Biochemist: The target is a bacterial protein containing a group II intron maturase-specific domain, and the binder is a 94-residue minibinder.

Target sequence: MTRIALDDASHRSPSRKSVQRLKGKIDGLLVSGNKDPWPEVRDQLNRLLRGWSSYFSYGTRLMAYRAVDNHVYDRVRHFLRRRCKVQGRGTRRFPADHVFGPAGVLRLRRVHLGPLPRAM

Starting binder: SMEEFLERVLDRLEAAEAAEEAAEEGEEEEEEGAGGFAFSDEFMELLWDIVDILMRMQHQGKSDQYLTQVAMDMIRMSRKQRKAFVKRLKKEVQ

In silico complex, binder last:
């Protein structure tokens, strides 16, 4: 088995391709034309994220979840900034801890960090 | 564990990138923690490459001590140095 062949064939590995497809779905949900109340948008977003997150190995999962969390924060911040007519990029009004906390958006990397100690 | 190791490395690399962005741009800087920035696609691709490299080195039998040293070297580097280092390492682990 060769690292070179896997690396070239997997430059767009299943998890990388899957992240790109998910980003597209997130972008479609968080368009400015979506006038649904935030709790409904939040719930749709969280169902999408939970459904997507279920099926990865641990190494691929770590980066896939960070990549999705990064994109979700960016798109949700812009979505909320525009609704609230906040000037600038909205990072002071909607920092990541607000988006993933009070605003209720699921943060994938926390869901899959095992808080329990190892049995061994 | 390797998962916990990779998680810590990624956290440290994100913190280093956020600090460099704050120092260089001077635009809407947030006073909150590292969670206030969205990282560029270029940086996220670099992190993907770093995880791939470290996992390949582990599969090649590199020691935990060696992996830790490589990770610490990358964390200490500037953004520019890190990109060049990762590009070299990708070729070496092929």
């Amino acid at each position: 088995m060769t690292r070179i062949a896997l690396d070239d064939a997997s430059h767009r590995s299943p998890s990388r391709k899957s992240v790109q497809r998910l980003k597209g779905k997130i972008d479609g949900l968080l368009v400015s034309g979506n006038k649904d109340p935030w709790p409904e948008v939040r719930d749709q977003l969280n169902r999408l994220l939970r459904g997507w997150s279920s099926y990865f190995s641990y190494g691929t999962r770590l980066m896939a979840y960070r990549a999705v969390d990064n994109h979700v924060y960016d798109r949700v911040r812009h979505f909320l900034r525009r609704r609230c007519k906040v000037q600038g990029r909205g990072t002071r009004r909607f920092p990541a801890d607000h988006v993933f906390g009070p605003a209720g958006v699921l943060r994938l990397r926390r869901v899959h960090l095992g808080p329990l100690p190892r049995a061994m | 564990s390797m998962e916990e190791f990779l998680e810590r490395v990624l956290d440290r690399l994100e913190a280093a990138e956020a600090a460099e962005e704050a120092a260089e741009e001077g635009e809407e800087e947030e006073e909150e923690g590292a969670g206030g920035f969205a990282f560029s696609d270029e940086f996220m691709e670099l992190l993907w490459d770093i995880v791939d490299i470290l996992m390949r080195m582990q599969h090649q039998g590199k020691s935990d001590q060696y992996l830790t040293q490589v990770a610490m070297d990358m964390i200490r580097m500037s953004r520019k140095q890190r990109k060049a280092f990762v590009k070299r390492l990708k070729k070496e682990v092929q």

What is the site like?

Structural biologist: It is largely helical and rich in positive charge. The target's R16, K23, R61, R66 and R109 surround a nonpolar patch formed by L62, M63, A64 and A67, with N70, Y73 and D74 farther along. The binder meets this surface with its first two helices and the loop between them. All structures and binding effects here come from computation, not measurement.

Biochemist: Each step is compared with the reference, the best design up to that point. What happens with M44->K, in the binder's second helix?

Structural biologist: It is predicted to bind worse. M44 lies against the target's R66, A67 and N70, whereas the lysine variant has no reliable docked arrangement. Burying a positive charge beside an arginine is probably costly. The starting design remains the reference.

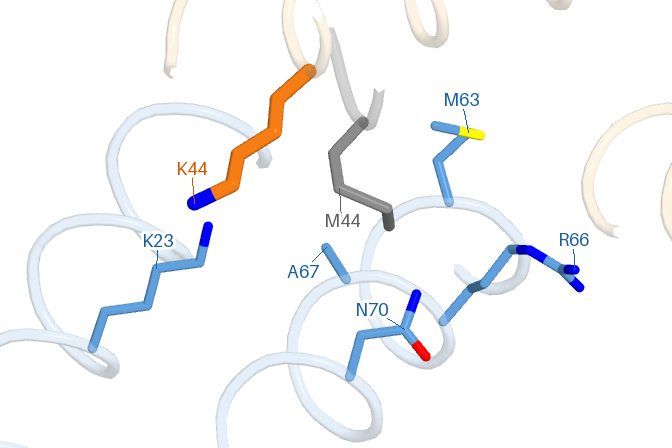
M44->K near the target's K23, M63, R66, A67 and N70, with the old side chain in gray, the new one in orange and target residues in blue. Only one of the repeated predictions is pictured each time, with dashes for its possible hydrogen bonds; the description keeps to bonds found in a majority of the models.

Biochemist: And E14->K, in the first helix?

Structural biologist: That comes out about level, so it is not kept. Salt bridges to the target's R66 and R109 give way to a like charge near R66. The binder shifts, and its W48 gains contact with the target's V19 and A67, while its E7 and F39 lose some contact. The rearrangement may offset the unfavorable charge.

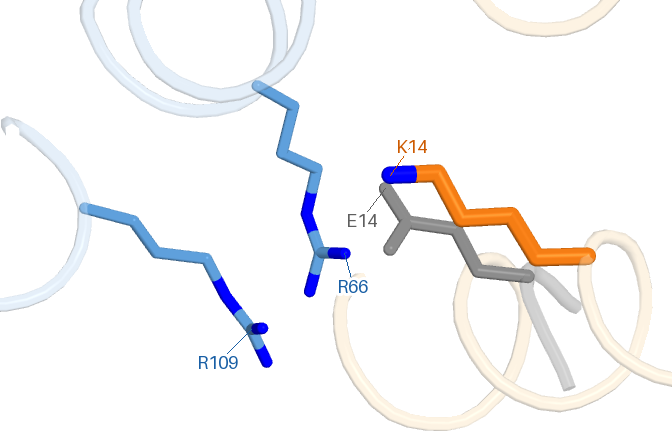
E14->K with the target's R66 and R109.

Biochemist: What about M44->I?

Structural biologist: Predicted binding is about the same, and methionine stays. Isoleucine still touches the target's A67 and N70, though not R66, and a shift lets the binder's E25 pair with the target's R89. Taken with the lysine result, this suggests that nonpolar character matters more here than exact shape.

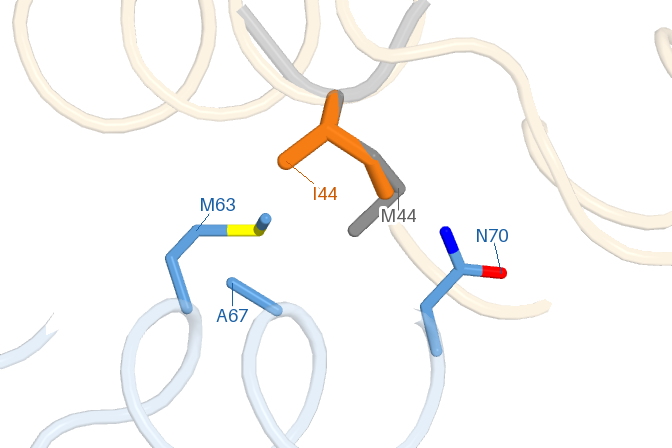
M44->I with the target's M63, A67 and N70, the old binder overlaid on the new pose.

Biochemist: How does F39->N fare, in the binder's loop?

Structural biologist: It comes out behind in the prediction and is dropped. F39 rests against the target's N70 and takes part in a backbone hydrogen bond with it. With asparagine, the binder cannot be placed with confidence. A short polar side chain may support this stretch of loop less well.

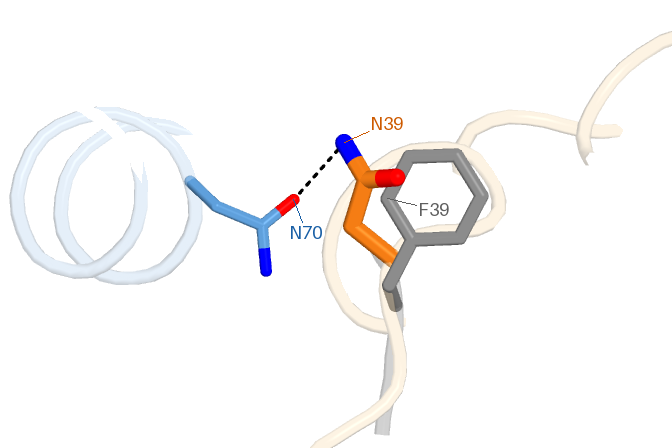
F39->N with the target's N70.

Biochemist: And E27->A, in the first helix?

Structural biologist: The prediction hardly moves, and the reference stands. Neither side chain makes lasting contact with the target, so this charge seems to contribute little.

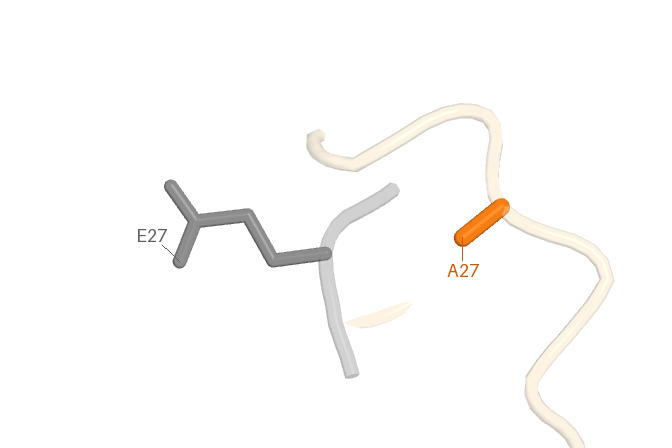
E27->A, with the old binder overlaid on the new pose and no target residue near enough to draw.

Biochemist: What comes of D11->L + G35->S?

Structural biologist: The pair is predicted to bind worse and is discarded. In the reference, D11 in the first helix forms salt bridges with the target's R66 and R109, and G35 in the loop hydrogen-bonds to the target's A96, backbone to backbone. The variant has no dependable pose. Losing an acid between arginines is a plausible cause, but the two substitutions cannot be separated.

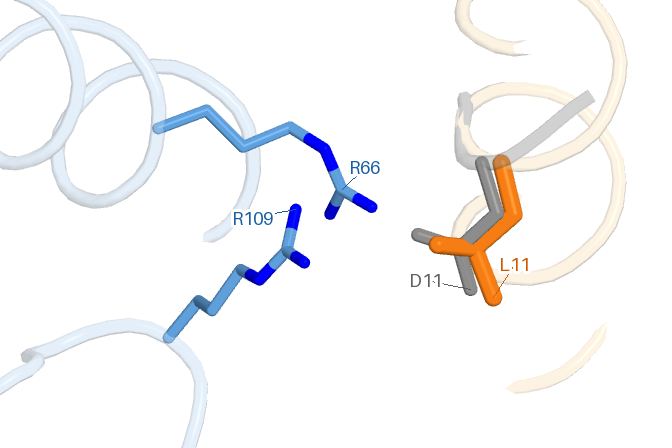
D11->L with the target's R66 and R109.

Biochemist: What about S1->D + R56->E, at the binder's N-terminus and in its second helix?

Structural biologist: They come out about even and are not kept. The pose moves, but neither position engages the target steadily, before or after. Extra negative charge alone seems insufficient, even against so basic a surface.

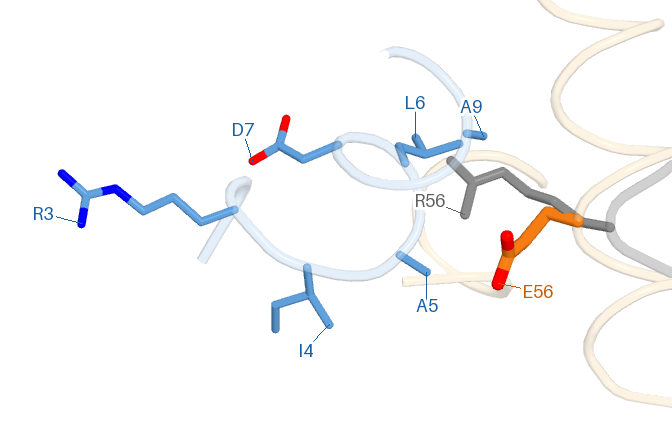
R56->E with the target's R3, I4, A5, L6, D7 and A9.

Biochemist: And E3->W + F39->Q?

Structural biologist: Again there is little predicted difference, and the reference holds. In the first helix, tryptophan gives up E3's salt bridge to the target's R61, keeps contact with Y58 and L62, and adds G59. Glutamine preserves the backbone hydrogen bond to the target's N70 without the ring's packing. The binder shifts, and its D11 loses the target's R109. Gains may balance losses, so neither substitution is shown to be neutral alone.

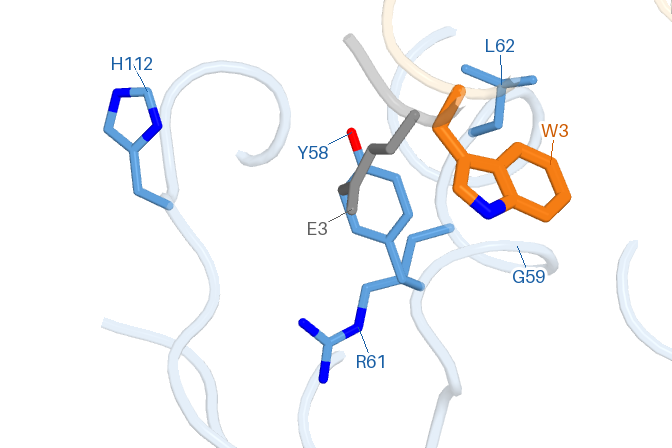
E3->W with the target's Y58, G59, R61, L62 and H112.

Biochemist: How about R56->K + E92->R, in the second and fourth helices?

Structural biologist: Predicted binding is essentially unchanged, so neither is retained. Both positions lack persistent target contacts with either side chain, which probably explains the indifference.

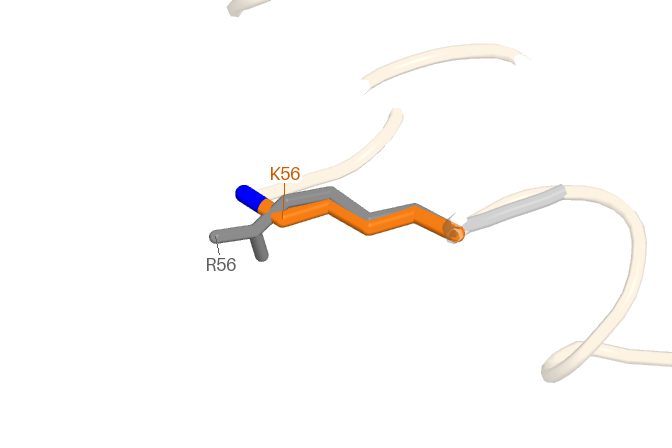
R56->K, with the old binder overlaid on the new pose and no target residue within drawing range.

Biochemist: What does G36->M do in the loop?

Structural biologist: It is predicted to bind better and becomes the reference. Glycine only grazes the target's Y73, T91 and A96, whereas M36 makes a backbone hydrogen bond with Y73. The pose shifts, and the binder's neighboring F37 settles against the target's R89 and T91. Replacing a flexible glycine may favor a loop shape that fits, so the benefit need not come from methionine's own packing.

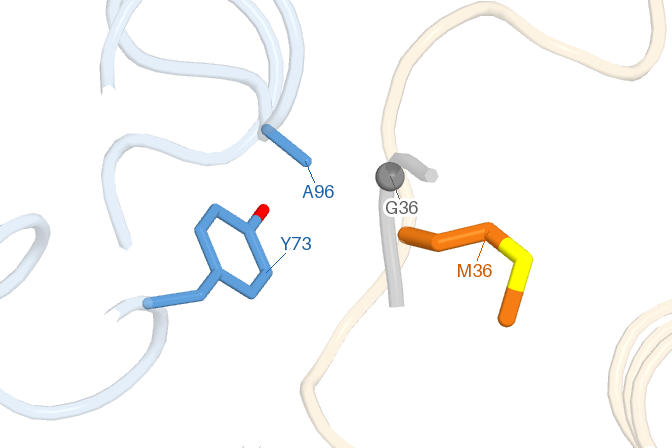
G36->M with the target's Y73 and A96.

Biochemist: And L6->R + G35->E, in the first helix and the loop?

Structural biologist: That comes out far ahead in the prediction, and both join M36 in the reference. L6 lay against the target's L62, but the arginine merely brushes G59. G35 skimmed the target's T91, and the glutamate has no steady partner. Elsewhere, the binder's E7 gains a salt bridge to the target's R109, E14 leans on R66, and M55 meets G59, while L10 leaves M63. The effect may be indirect, since the new side chains' own contacts do not explain it, and neither can be credited alone.

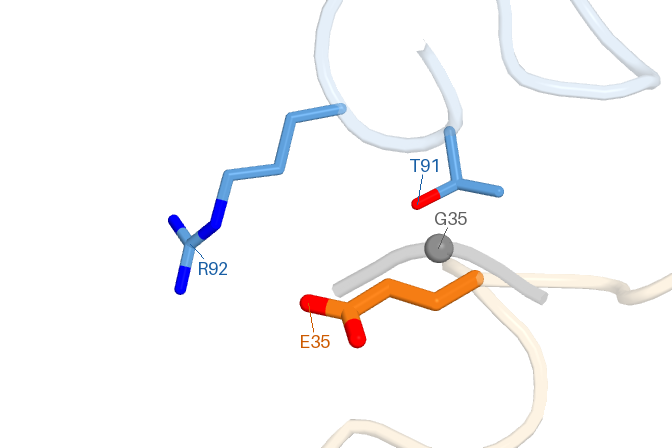
G35->E with the target's T91 and R92.

Biochemist: What about A38->F, also in the loop?

Structural biologist: It is roughly a tie in the prediction, so alanine stays. The ring extends contact from the target's D74 to N70 and Y73, and the binder's F37 gains Y73, A96 and R107. However, F37 leaves T91, M36 loses its hydrogen bond, and F39 loses its packing against N70. The loop appears to trade one fit for another.

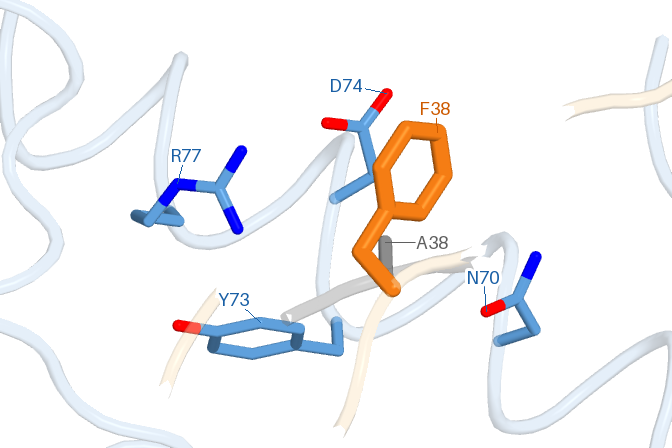
A38->F with the target's N70, Y73, D74 and R77.

Biochemist: And M55->Q, in the second helix?

Structural biologist: That is predicted to bind worse and is not kept. Methionine sits against the target's G59, while glutamine only grazes T60, and the hydrogen bond between the binder's M36 and the target's Y73 disappears. A nonpolar side chain probably covers the surface at glycine better than an amide does.

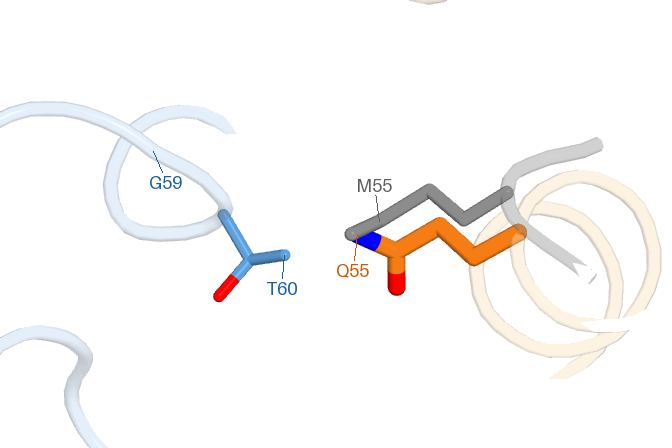
M55->Q with the target's G59 and T60.

Biochemist: How does D52->E fare, in the same helix?

Structural biologist: It comes out ahead in the prediction and is carried into the reference. Both acids form a salt bridge with the target's R16, so the contacts alone do not explain the gain. Glutamate's extra methylene may allow better geometry, and glutamate generally suits a helix better than aspartate.

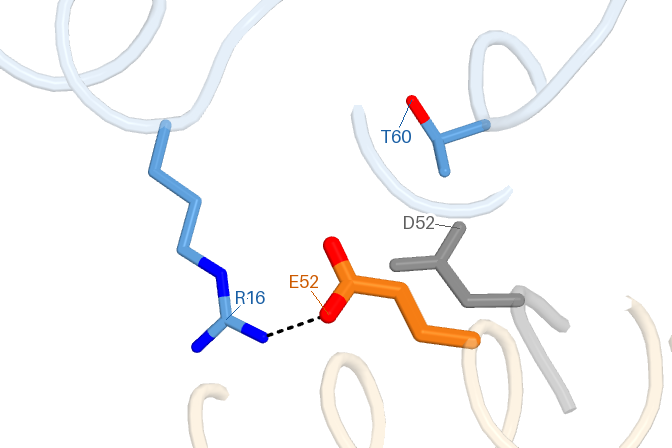
D52->E with the target's R16 and T60.

Biochemist: What happens with E14->D + E52->Y?

Structural biologist: The pair is predicted to bind far worse, and both glutamates stay. D14 keeps the salt bridge to the target's R66 but no longer lies against it. Y52 loses the bridge to the target's R16 and only skims A9, S10 and H11. Since position 14 tolerated lysine in the starting design, the lost acid at 52 is the likelier cause, though this step does not isolate it.

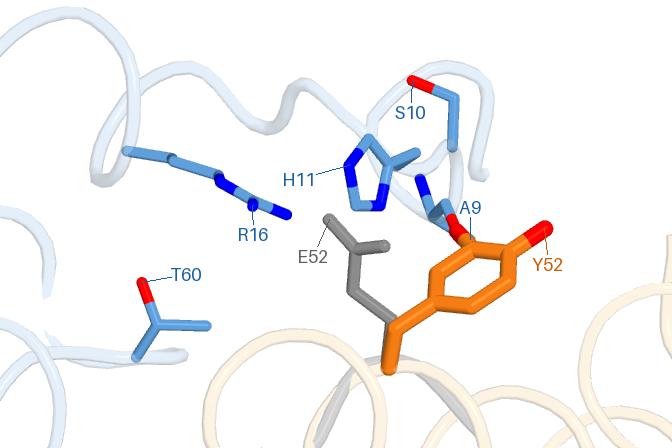
E52->Y with the target's A9, S10, H11, R16 and T60.

Biochemist: And E31->W, in the loop?

Structural biologist: It falls behind in the prediction and is dropped. Neither residue holds a contact with the target, but the pose shifts and the binder's F37 comes away from the target's R89 and T91. The bulky ring may disturb the loop indirectly.

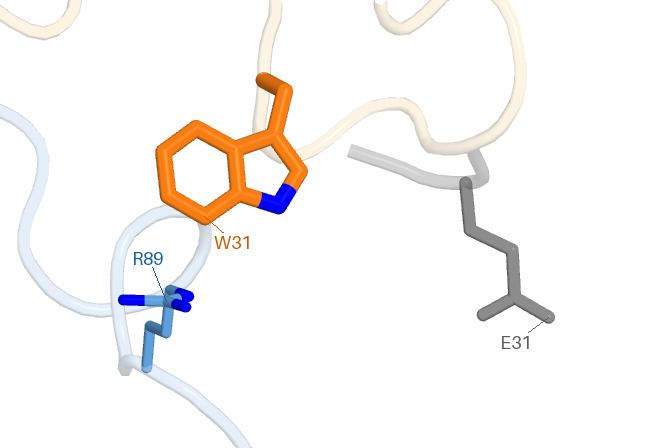
E31->W with the target's R89, the old binder overlaid on the new pose.

Biochemist: What about F39->M?

Structural biologist: Predicted binding is worse, so phenylalanine remains. The backbone hydrogen bond to the target's N70 survives, but the side-chain packing goes. The flat ring seems to fit better than a flexible chain. Glutamine lost that packing too without an overall penalty, though in an earlier design and alongside another substitution.

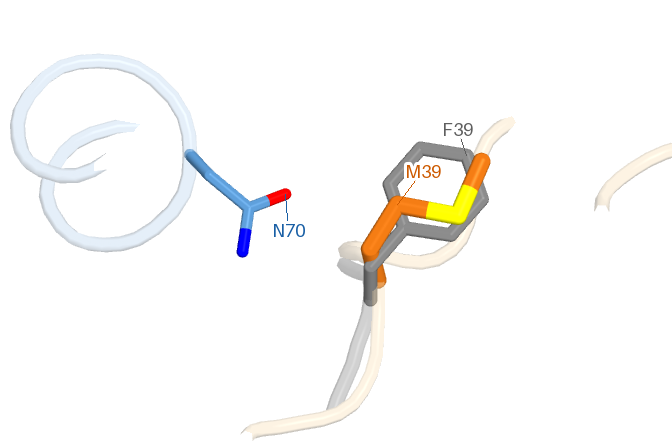
F39->M with the target's N70.

Biochemist: And E7->D + E30->Y, in the first helix and the loop?

Structural biologist: They come out about level, leaving the reference as it is. Like glutamate, D7 touches the target's L62, makes a backbone hydrogen bond with R66, and forms salt bridges with R66 and R109. Y30 lightly touches the target's R92, where E30 had no steady contact, and the binder's L10 regains the target's M63. A shorter acid seems adequate at position 7, at least in this pairing.

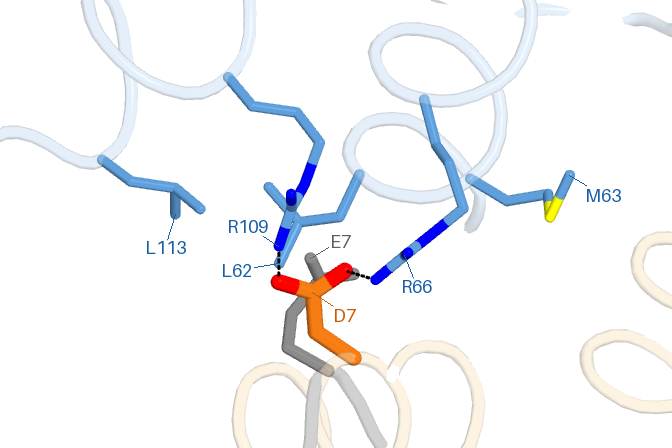
E7->D with the target's L62, M63, R66, R109 and L113.

Biochemist: How about E7->L?

Structural biologist: It comes out far behind in the prediction and is not kept. Leucine still touches the target's L62 but loses the hydrogen bond and the salt bridges to R66 and R109. The binder's L10 regains M63, while its M36 loses the hydrogen bond to Y73. Set beside aspartate, this points to negative charge as what position 7 needs.

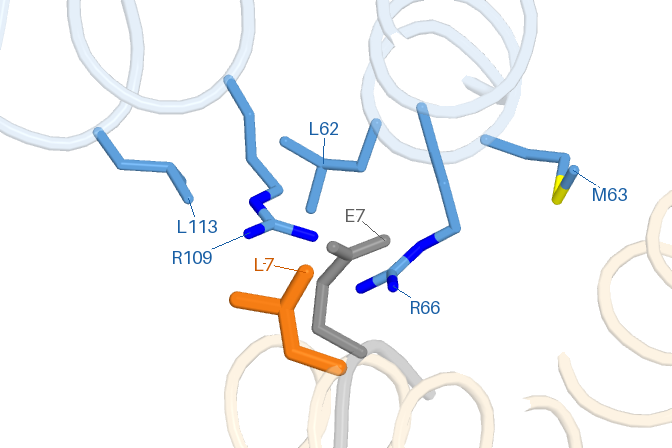
E7->L with the target's L62, M63, R66, R109 and L113.

Biochemist: So the best design overall carries L6->R + G35->E + G36->M + D52->E.

Final binder: SMEEFRERVLDRLEAAEAAEEAAEEGEEEEEEGAEMFAFSDEFMELLWDIVEILMRMQHQGKSDQYLTQVAMDMIRMSRKQRKAFVKRLKKEVQ

Structural biologist: Yes. It is predicted to bind far better than the start, with a confidently modelled interface.

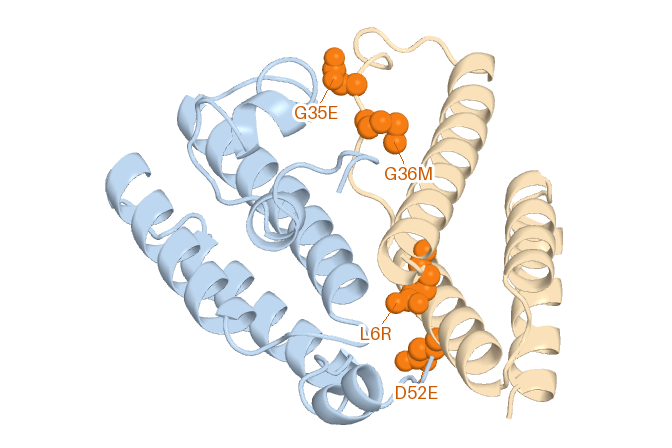
The whole final complex, with the target in pale blue, the binder in pale orange and side chains that differ from the start as orange spheres.

Biochemist: What does this target want from a binder?

Structural biologist: The predictions favor acids facing its basic residues, around a nonpolar center. The binder's E7, D11 and E14 engage the target's R66, with E7 and D11 also reaching R109. The acid at 7 has the clearest support, while 14 looks more forgiving. The binder's E45, D49 and E52 surround the target's R16, with glutamate preferred at 52, and its E3 and D41 pair with the target's R61 and K23.

In the center, the predictions favor nonpolar side chains at binder positions 44 and 55. The binder's L47, W48 and V51 cover the target's M63, though they are never varied. In the loop, the favored arrangement has methionine rather than glycine at 36, F37 against the target's R89 and T91, and F39 against its N70. The binder's R6 and E35 are supported only as a pair.

The predictions argue against leucine at binder position 7, lysine at 44, glutamine at 55, asparagine or methionine at 39, tryptophan at 31, and probably losing the acid at 11 or 52. They give little reason to add charge that has no partner, or bulk that merely exchanges one contact for another.